Side-chain replacements in a minibinder against plasmid maintenance system killer protein

The target is plasmid maintenance system killer protein, or possibly one domain of it. Its site is mostly helical, with a nonpolar patch among charged side chains and adjoining loops.

Target sequence: MIRSFRDRRTALVWEGRQSRRLPPDIQSTALRELRMIAAAARLEDLRVPPNNRLEQLHGDRAGQHSIRINQQWRICFGWSEGGADDVEIVD

Starting minibinder, 87 residues: MSKKKEKKRQKQLFEEAKELMLFLAGVYIKRLKEAPPEKWEALAAESAIKFLAKMKSYGQYGSQKKVLRKVDRQFKAIIAEWLRKNQ

Computed backbone of the complex, before any changes:
């Protein structure tokens, strides 16, 4: 379950709308990855597709995780009991 | 809307739902592998119920009965094939 988004451009992609602040060629893949995050019951469910490259983040994003959209783009999020918070598409 | 345009839209909805179905099938197969074999049939049945409920919870799929029926059938087929190969 996705409980919150960090920014409007990520929320627009979740709503199935184009965001002018993101490359158009990543938005369908980003939505697919967002749907996986929303469907996951456990954080480890997101490791099942190996191309997701689920990672725990460090530094100023300590406590967050990421999965890949492609080589340049990823989705960062917090995870707590059955859901994702502050979901954000970043480059 | 023309029949060609609606058919293309329905195909796109099926492909999107199929991608999510494949993700969830992979999740449930991993959980089956982690469980004792005597629990596999019960867990597989539970997974089919949970899968369909999850797909219905998405607004773009909840009213799409043909899309839901197709991915439900495909999900069940994937799980059943895994059981057949591993029992």
């Amino acid at each position: 379950m996705i409980r919150s988004f960090r920014d409007r451009r990520t929320a627009l992609v979740w709503e199935g709308r184009q965001s002018r602040r993101l490359p158009p060629d990543i938005q369908s893949t980003a939505l697919r990855e967002l749907r996986m995050i929303a469907a996951a019951a456990r954080l480890e469910d997101l490791r099942v597709p190996p191309n997701n490259r689920l990672e725990q983040l460090h530094g100023d994003r300590a406590g967050q995780h990421s999965i890949r959209i492609n080589q340049q783009w990823r989705i960062c999020f917090g995870w707590s009991e059955g859901g994702a918070d502050d979901v954000e598409i970043v480059d | 809307m023309s029949k060609k345009k609606e058919k293309k839209r329905q195909k796109q909805l099926f492909e999107e739902a199929k991608e999510l179905m494949l993700f969830l099938a992979g999740v449930y197969i991993k959980r089956l592998k982690e469980a004792p074999p005597e629990k596999w049939e019960a867990l597989a049945a539970e997974s089919a119920i949970k899968f369909l409920a999850k797909m219905k919870s998405y607004g773009q799929y909840g009213s799409q009965k043909k899309v839901l029926r197709k991915v439900d059938r495909q999900f069940k087929a994937i799980i059943a094939e895994w059981l057949r190969k591993n029992q």

All structures and binding outcomes here come from computation, and none has been measured.

At the start, the binder's first helix sets F23 against target M36, D45 and P49, and V27 against target D45 and V48. Binder E16, E19 and R31 form salt bridges with target R35, R32 and D45, respectively. Each mutant is made from the best design so far, called the working design, and compared with it. Replacements are always in the binder.

What does Q60Y, an aromatic ring in a binder loop, do?

Result: A large predicted loss. Glutamine only grazes target R35, and tyrosine does the same. Binder E34 gains a salt bridge to target R42, so the contacts do not explain the drop. The start remains the working design.

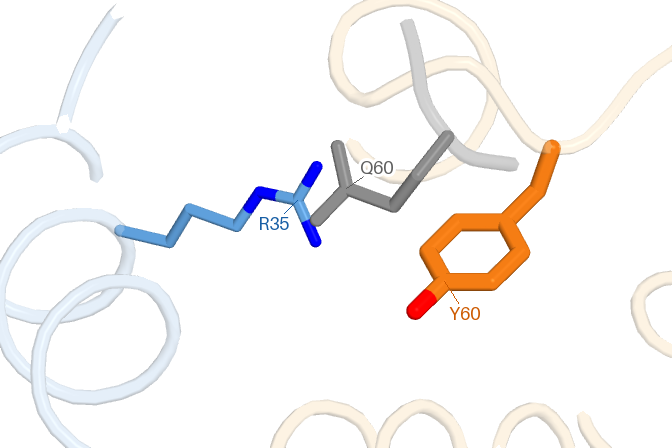
Q60Y near target R35, with the old binder laid onto the new pose; close-ups show old side chains in gray, new ones in orange and target residues in blue. Here and below, any dashes link polar atoms that lie close in one sampled model; the text counts only contacts that most of the models share.

How does E19Q+R31K, in the first helix, compare?

Result: It underperforms badly in silico and is dropped. Q19 lies against target R32 and P49 but lacks the charge for the salt bridge to R32. K31 keeps no steady contact, giving up target R42 and D45. The binder also shifts, and its E16 loses the bridge to target R35. The broken charge pairs are a plausible cause, though neither replacement is isolated.

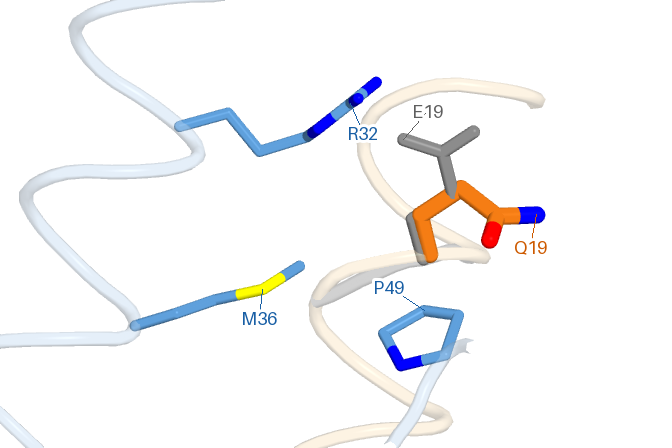
E19Q with target R32, M36 and P49, the old binder laid onto the new pose.

What if E19R+L20R puts neighbouring arginines on that helix?

Result: The mutant comes out far behind in the prediction, with no reliable placement on the target. Binder E19 had paired with target R32, and L20 had skimmed target R35, M36 and A39. New positive charges facing those arginines may be repelled.

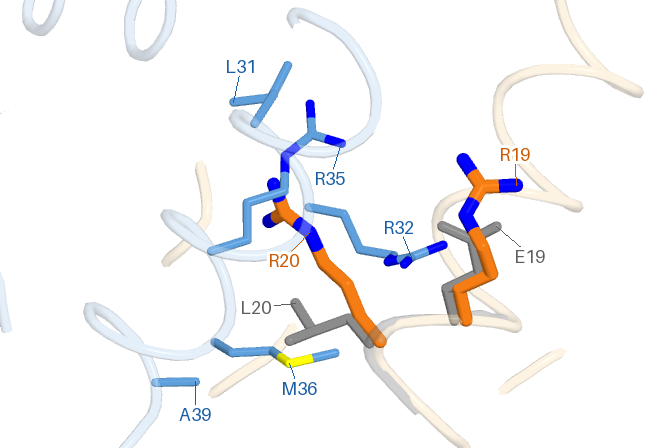
E19R+L20R laid onto the earlier pose, with target L31, R32, R35, M36 and A39.

What follows from reversing a single charge with R31E?

Result: The predicted loss is large, and the binding pose becomes uncertain. Arginine had bridged to target D45 while resting against the like-charged target R42. Glutamate might suit R42, but it would face the negative D45, which appears to matter more.

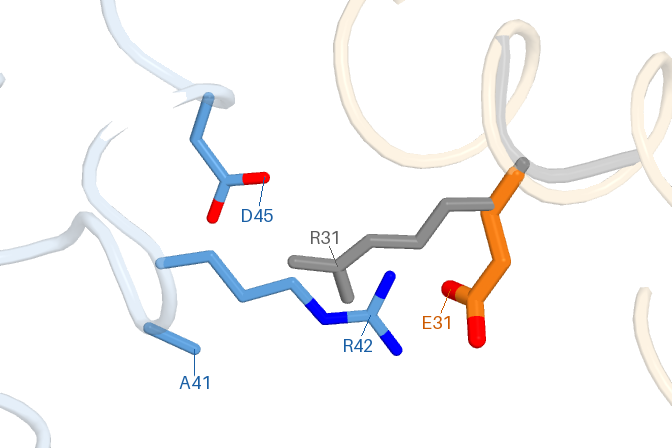
R31E laid onto the earlier pose, with target A41, R42 and D45.

How does E16F+K54G fare, with a replacement in each of two helices?

Result: It underperforms by a wide margin in silico and finds no dependable pose. Phenylalanine cannot keep E16's salt bridge to target R35. Glycine removes the side chain that leaned on target A39 and may loosen the second helix. Either could be responsible.

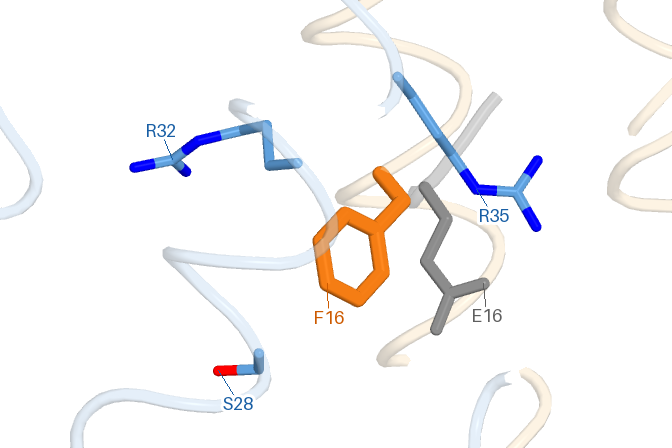
E16F with target S28, R32 and R35.

What happens when Y58T+G59P alters the loop?

Result: A large predicted gain makes this the working design. Y58 had hydrogen-bonded to the backbone of target R35 and A39; the smaller T58 instead rests against R35. P59 meets target W14, where glycine had no lasting contact. Binder Q60 and Y61 now hydrogen-bond to target R35, and K54 to the backbone of target A39. Proline restricts the backbone and may help arrange the loop, but the credit belongs to the pair.

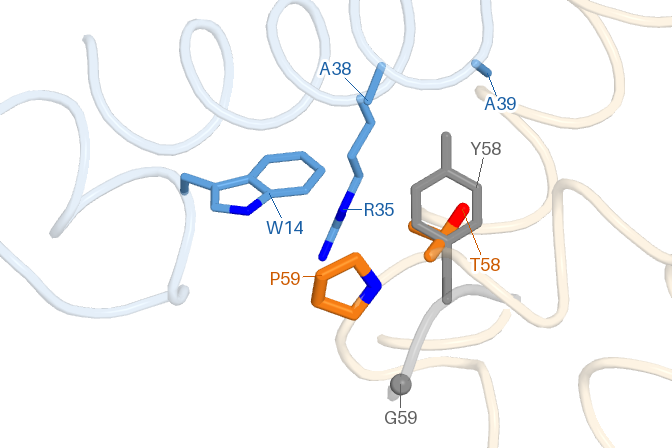
Y58T+G59P with target W14, R35, A38 and A39.

What about G26H, which adds a side chain to the first helix?

Result: It falls far behind in the prediction and is set aside. Histidine presses against target V48, which glycine scarcely reached, but binder V27 loses V48 and F23 loses target P49. The added bulk seems to displace its neighbours' packing.

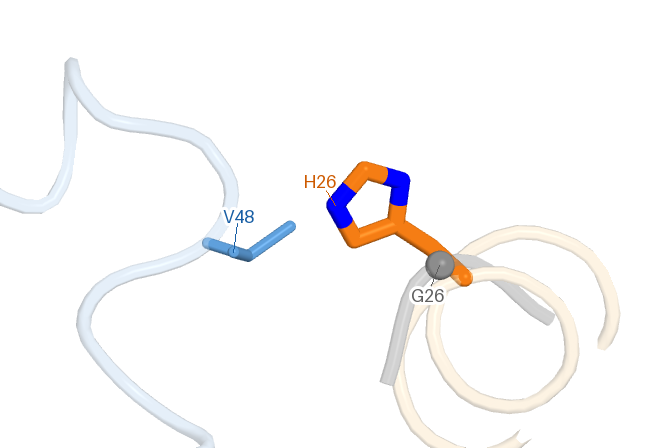
G26H with target V48.

How does the loop respond to Q60D+Y61W?

Result: The prediction is essentially unchanged, and the working design stays. D60 turns a hydrogen bond with target R35 into a salt bridge. W61 lies against R35 as tyrosine did, without the hydrogen bond. The effects may cancel, or both may be small.

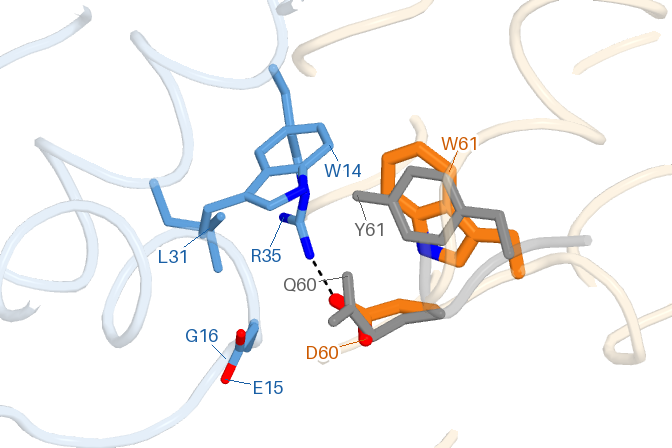
Q60D+Y61W with target W14, E15, G16, L31 and R35.

What does W40R do in the second helix?

Result: It performs about equally in silico and is not kept. Neither side chain has a steady contact with the target, which probably explains why such different chemistry matters so little.

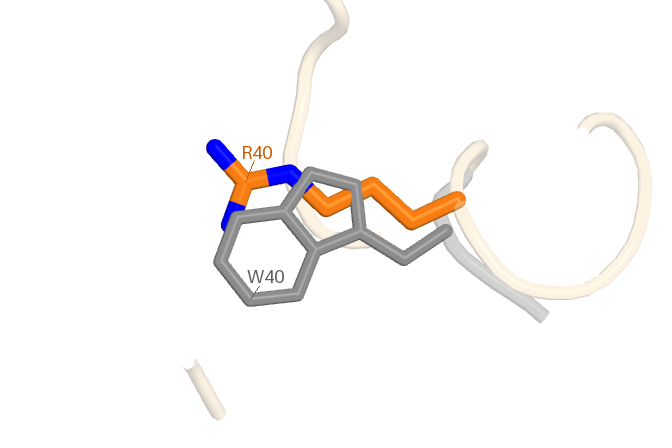
W40R, with no target residue near enough to draw.

And removing a hydroxyl group with Y61F?

Result: This mutant outperforms the working design in silico and takes its place. Phenylalanine keeps the ring against target R35 and gives up the hydrogen bond. That bond seems dispensable, perhaps because it does not repay the cost of drawing a hydroxyl out of water.

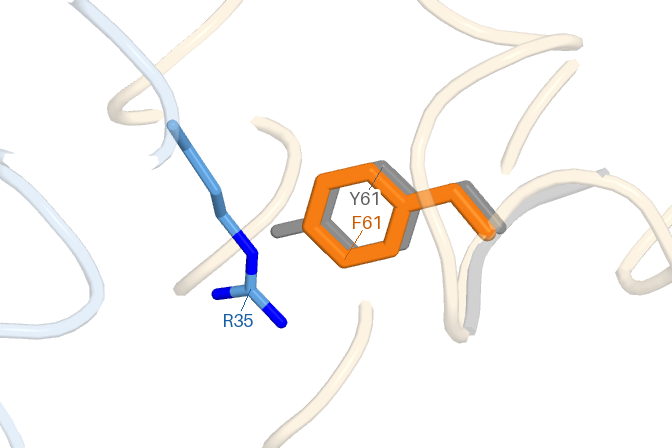
Y61F with target R35.

Where does R31K+Q60M land?

Result: Far behind in the prediction. K31 keeps the salt bridge to target D45 but no longer rests on target R42, whose like charge remains close. M60 forfeits glutamine's hydrogen bonds to target R35 and the E15 backbone. Binder F23 trades target L46 and P49 for V48, which binder V27 loses. Both mutants containing K31 do poorly, casting suspicion on lysine without isolating it.

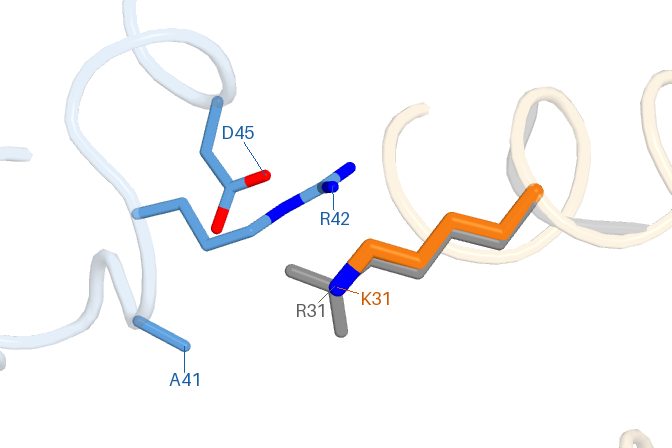
R31K with target A41, R42 and D45.

What comes of shortening an acidic side chain with E19D?

Result: There is no appreciable predicted gain or loss, so E19 stays. In the working design it contacts target R32 without a salt bridge, and the shorter aspartate does likewise.

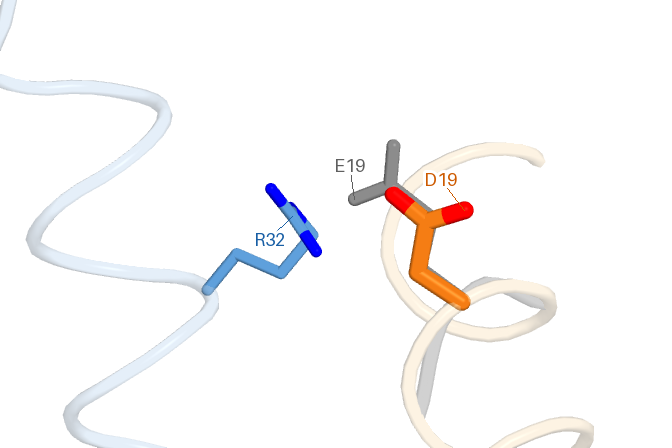
E19D with target R32.

What about two serines, E19S+Q60S?

Result: The mutant comes out about level and is not adopted. S19 only brushes target R32, and S60 loses the hydrogen bonds to target E15 and R35. Binder E16 picks up packing and a salt bridge with target R32, which may compensate.

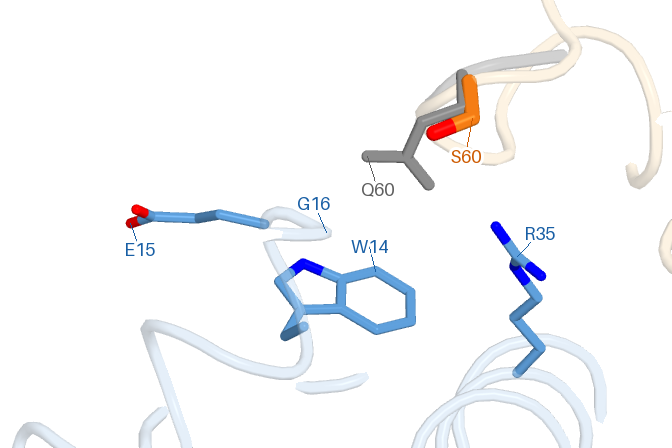
Q60S with target W14, E15, G16 and R35.

How does the first helix take L24F+R31H?

Result: It underperforms in silico and is left behind. F24 touches target A39, as leucine did. H31 stays against target R42 but offers target D45 a hydrogen bond in place of a salt bridge, and binder F23 loses target L46. These changes may outweigh new links from binder E34 to target R42 and from K54 to the target A38 backbone.

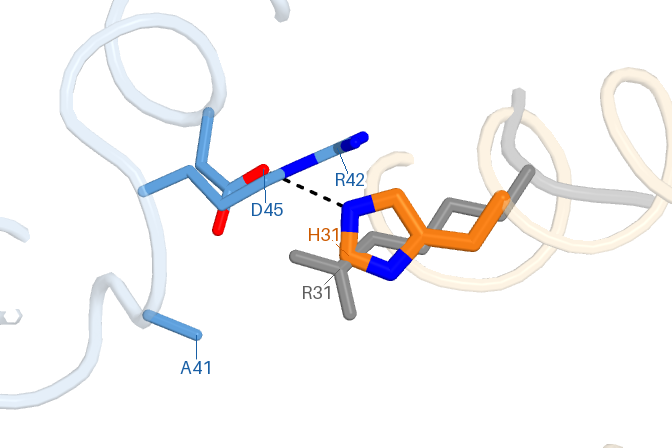
R31H with target A41, R42 and D45.

What does V27N+R31Y do in the same region?

Result: It roughly ties in the prediction, leaving the working design in place. N27 keeps target D45 but loses V48. Y31 lies across target A41, R42 and D45 and hydrogen-bonds to D45. Binder F23 exchanges target L46 and P49 for A40, and E19 leaves target R32. New salt bridges from binder K30 to target D45 and from E34 to target R42 may make up for the missing arginine.

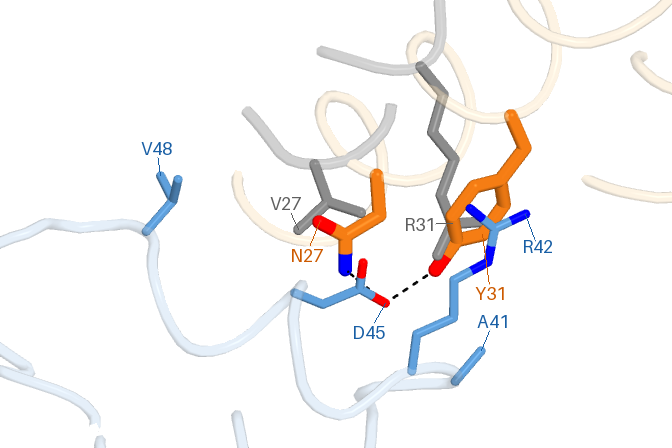
V27N+R31Y with target A41, R42, D45 and V48.

What if F23I+K30Y removes a ring at one position and adds one at another?

Result: A large predicted loss, with no trustworthy pose. F23 had spanned target M36, D45, L46 and P49, whereas K30 had only skirted target V48. Isoleucine may be unable to cover that patch, although the tyrosine could also interfere.

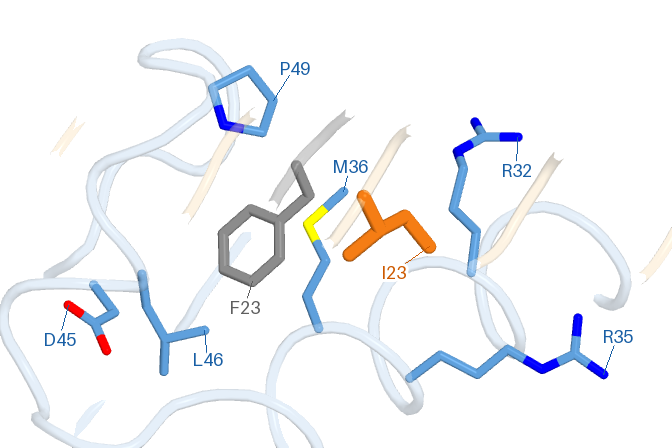
F23I with target R32, R35, M36, D45, L46 and P49.

How does E16I+F61W compare?

Result: It comes out behind in the prediction. I16 cannot form the salt bridge to target R35, while W61 still lies against that arginine. Binder L24, P59 and Q60 lose their contacts with target A39, W14 and E15, respectively. Since W61 appeared earlier in a level mutant, the missing charge is the likelier cause, though this is unproven.

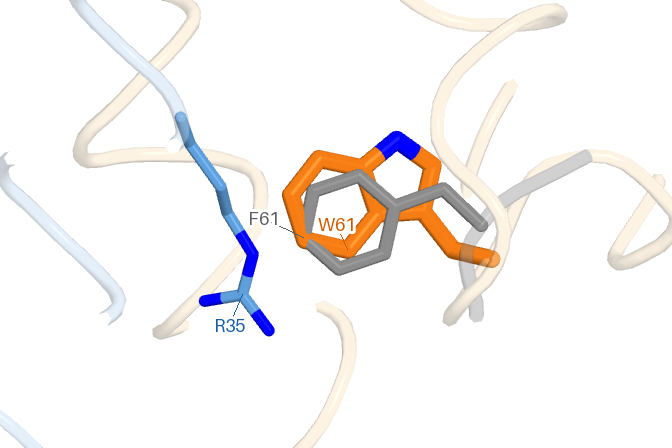
F61W with target R35.

What does P59A do to the loop?

Result: Little changes in silico, and P59 is retained. Alanine loses the contact with target W14, while binder L24 loses target A39 and Q60 its bond to the target E15 backbone. Apparently neither these contacts nor proline itself is essential to the loop's earlier gain.

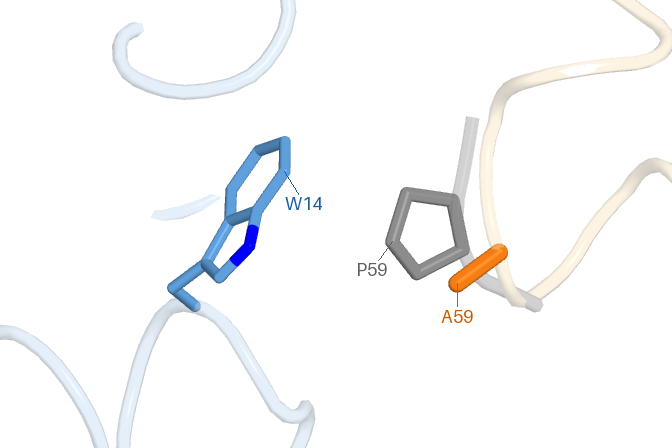
P59A with target W14.

The best design overall is Y58T+G59P+Y61F, which comes out far ahead of the start in the prediction and has a confidently modelled interface.

Final sequence: MSKKKEKKRQKQLFEEAKELMLFLAGVYIKRLKEAPPEKWEALAAESAIKFLAKMKSTPQFGSQKKVLRKVDRQFKAIIAEWLRKNQ

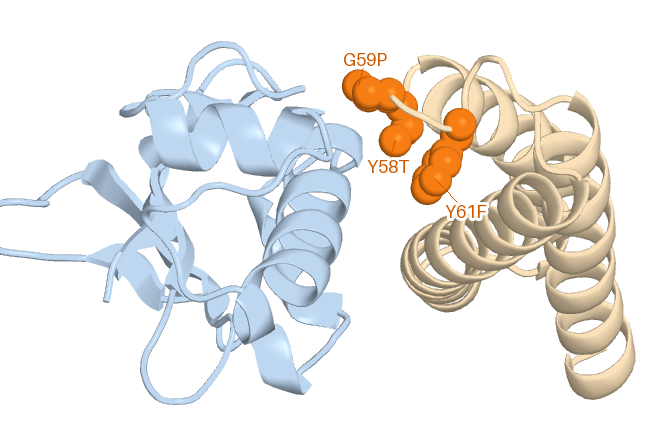
The final complex, with the target in pale blue, the binder in pale orange and the side chains that differ from the start as orange spheres.

So what does this target want from a binder? Along the first helix, the predictions favor an aromatic F23 over target M36, D45, L46 and P49, with V27 beside target V48 and little bulk at position 26. They also favor a positive partner for target D45. Binder R31 supplies it while lying against target R42, although a mutant with Y31 and a bridge from K30 does about as well.

Around target R35, the predictions favor an acidic binder residue 16 and a loop combining T58 with proline or alanine at 59, plus phenylalanine over tyrosine at 61. With that loop, binder positions 19 and 60 tolerate some smaller polar residues. The predictions disfavor glutamate at 31 and histidine at 26. On the less certain evidence of paired replacements, they also disfavor arginines at 19 and 20, lysine or histidine at 31, nonpolar residues at 16 and loss of the ring at 23.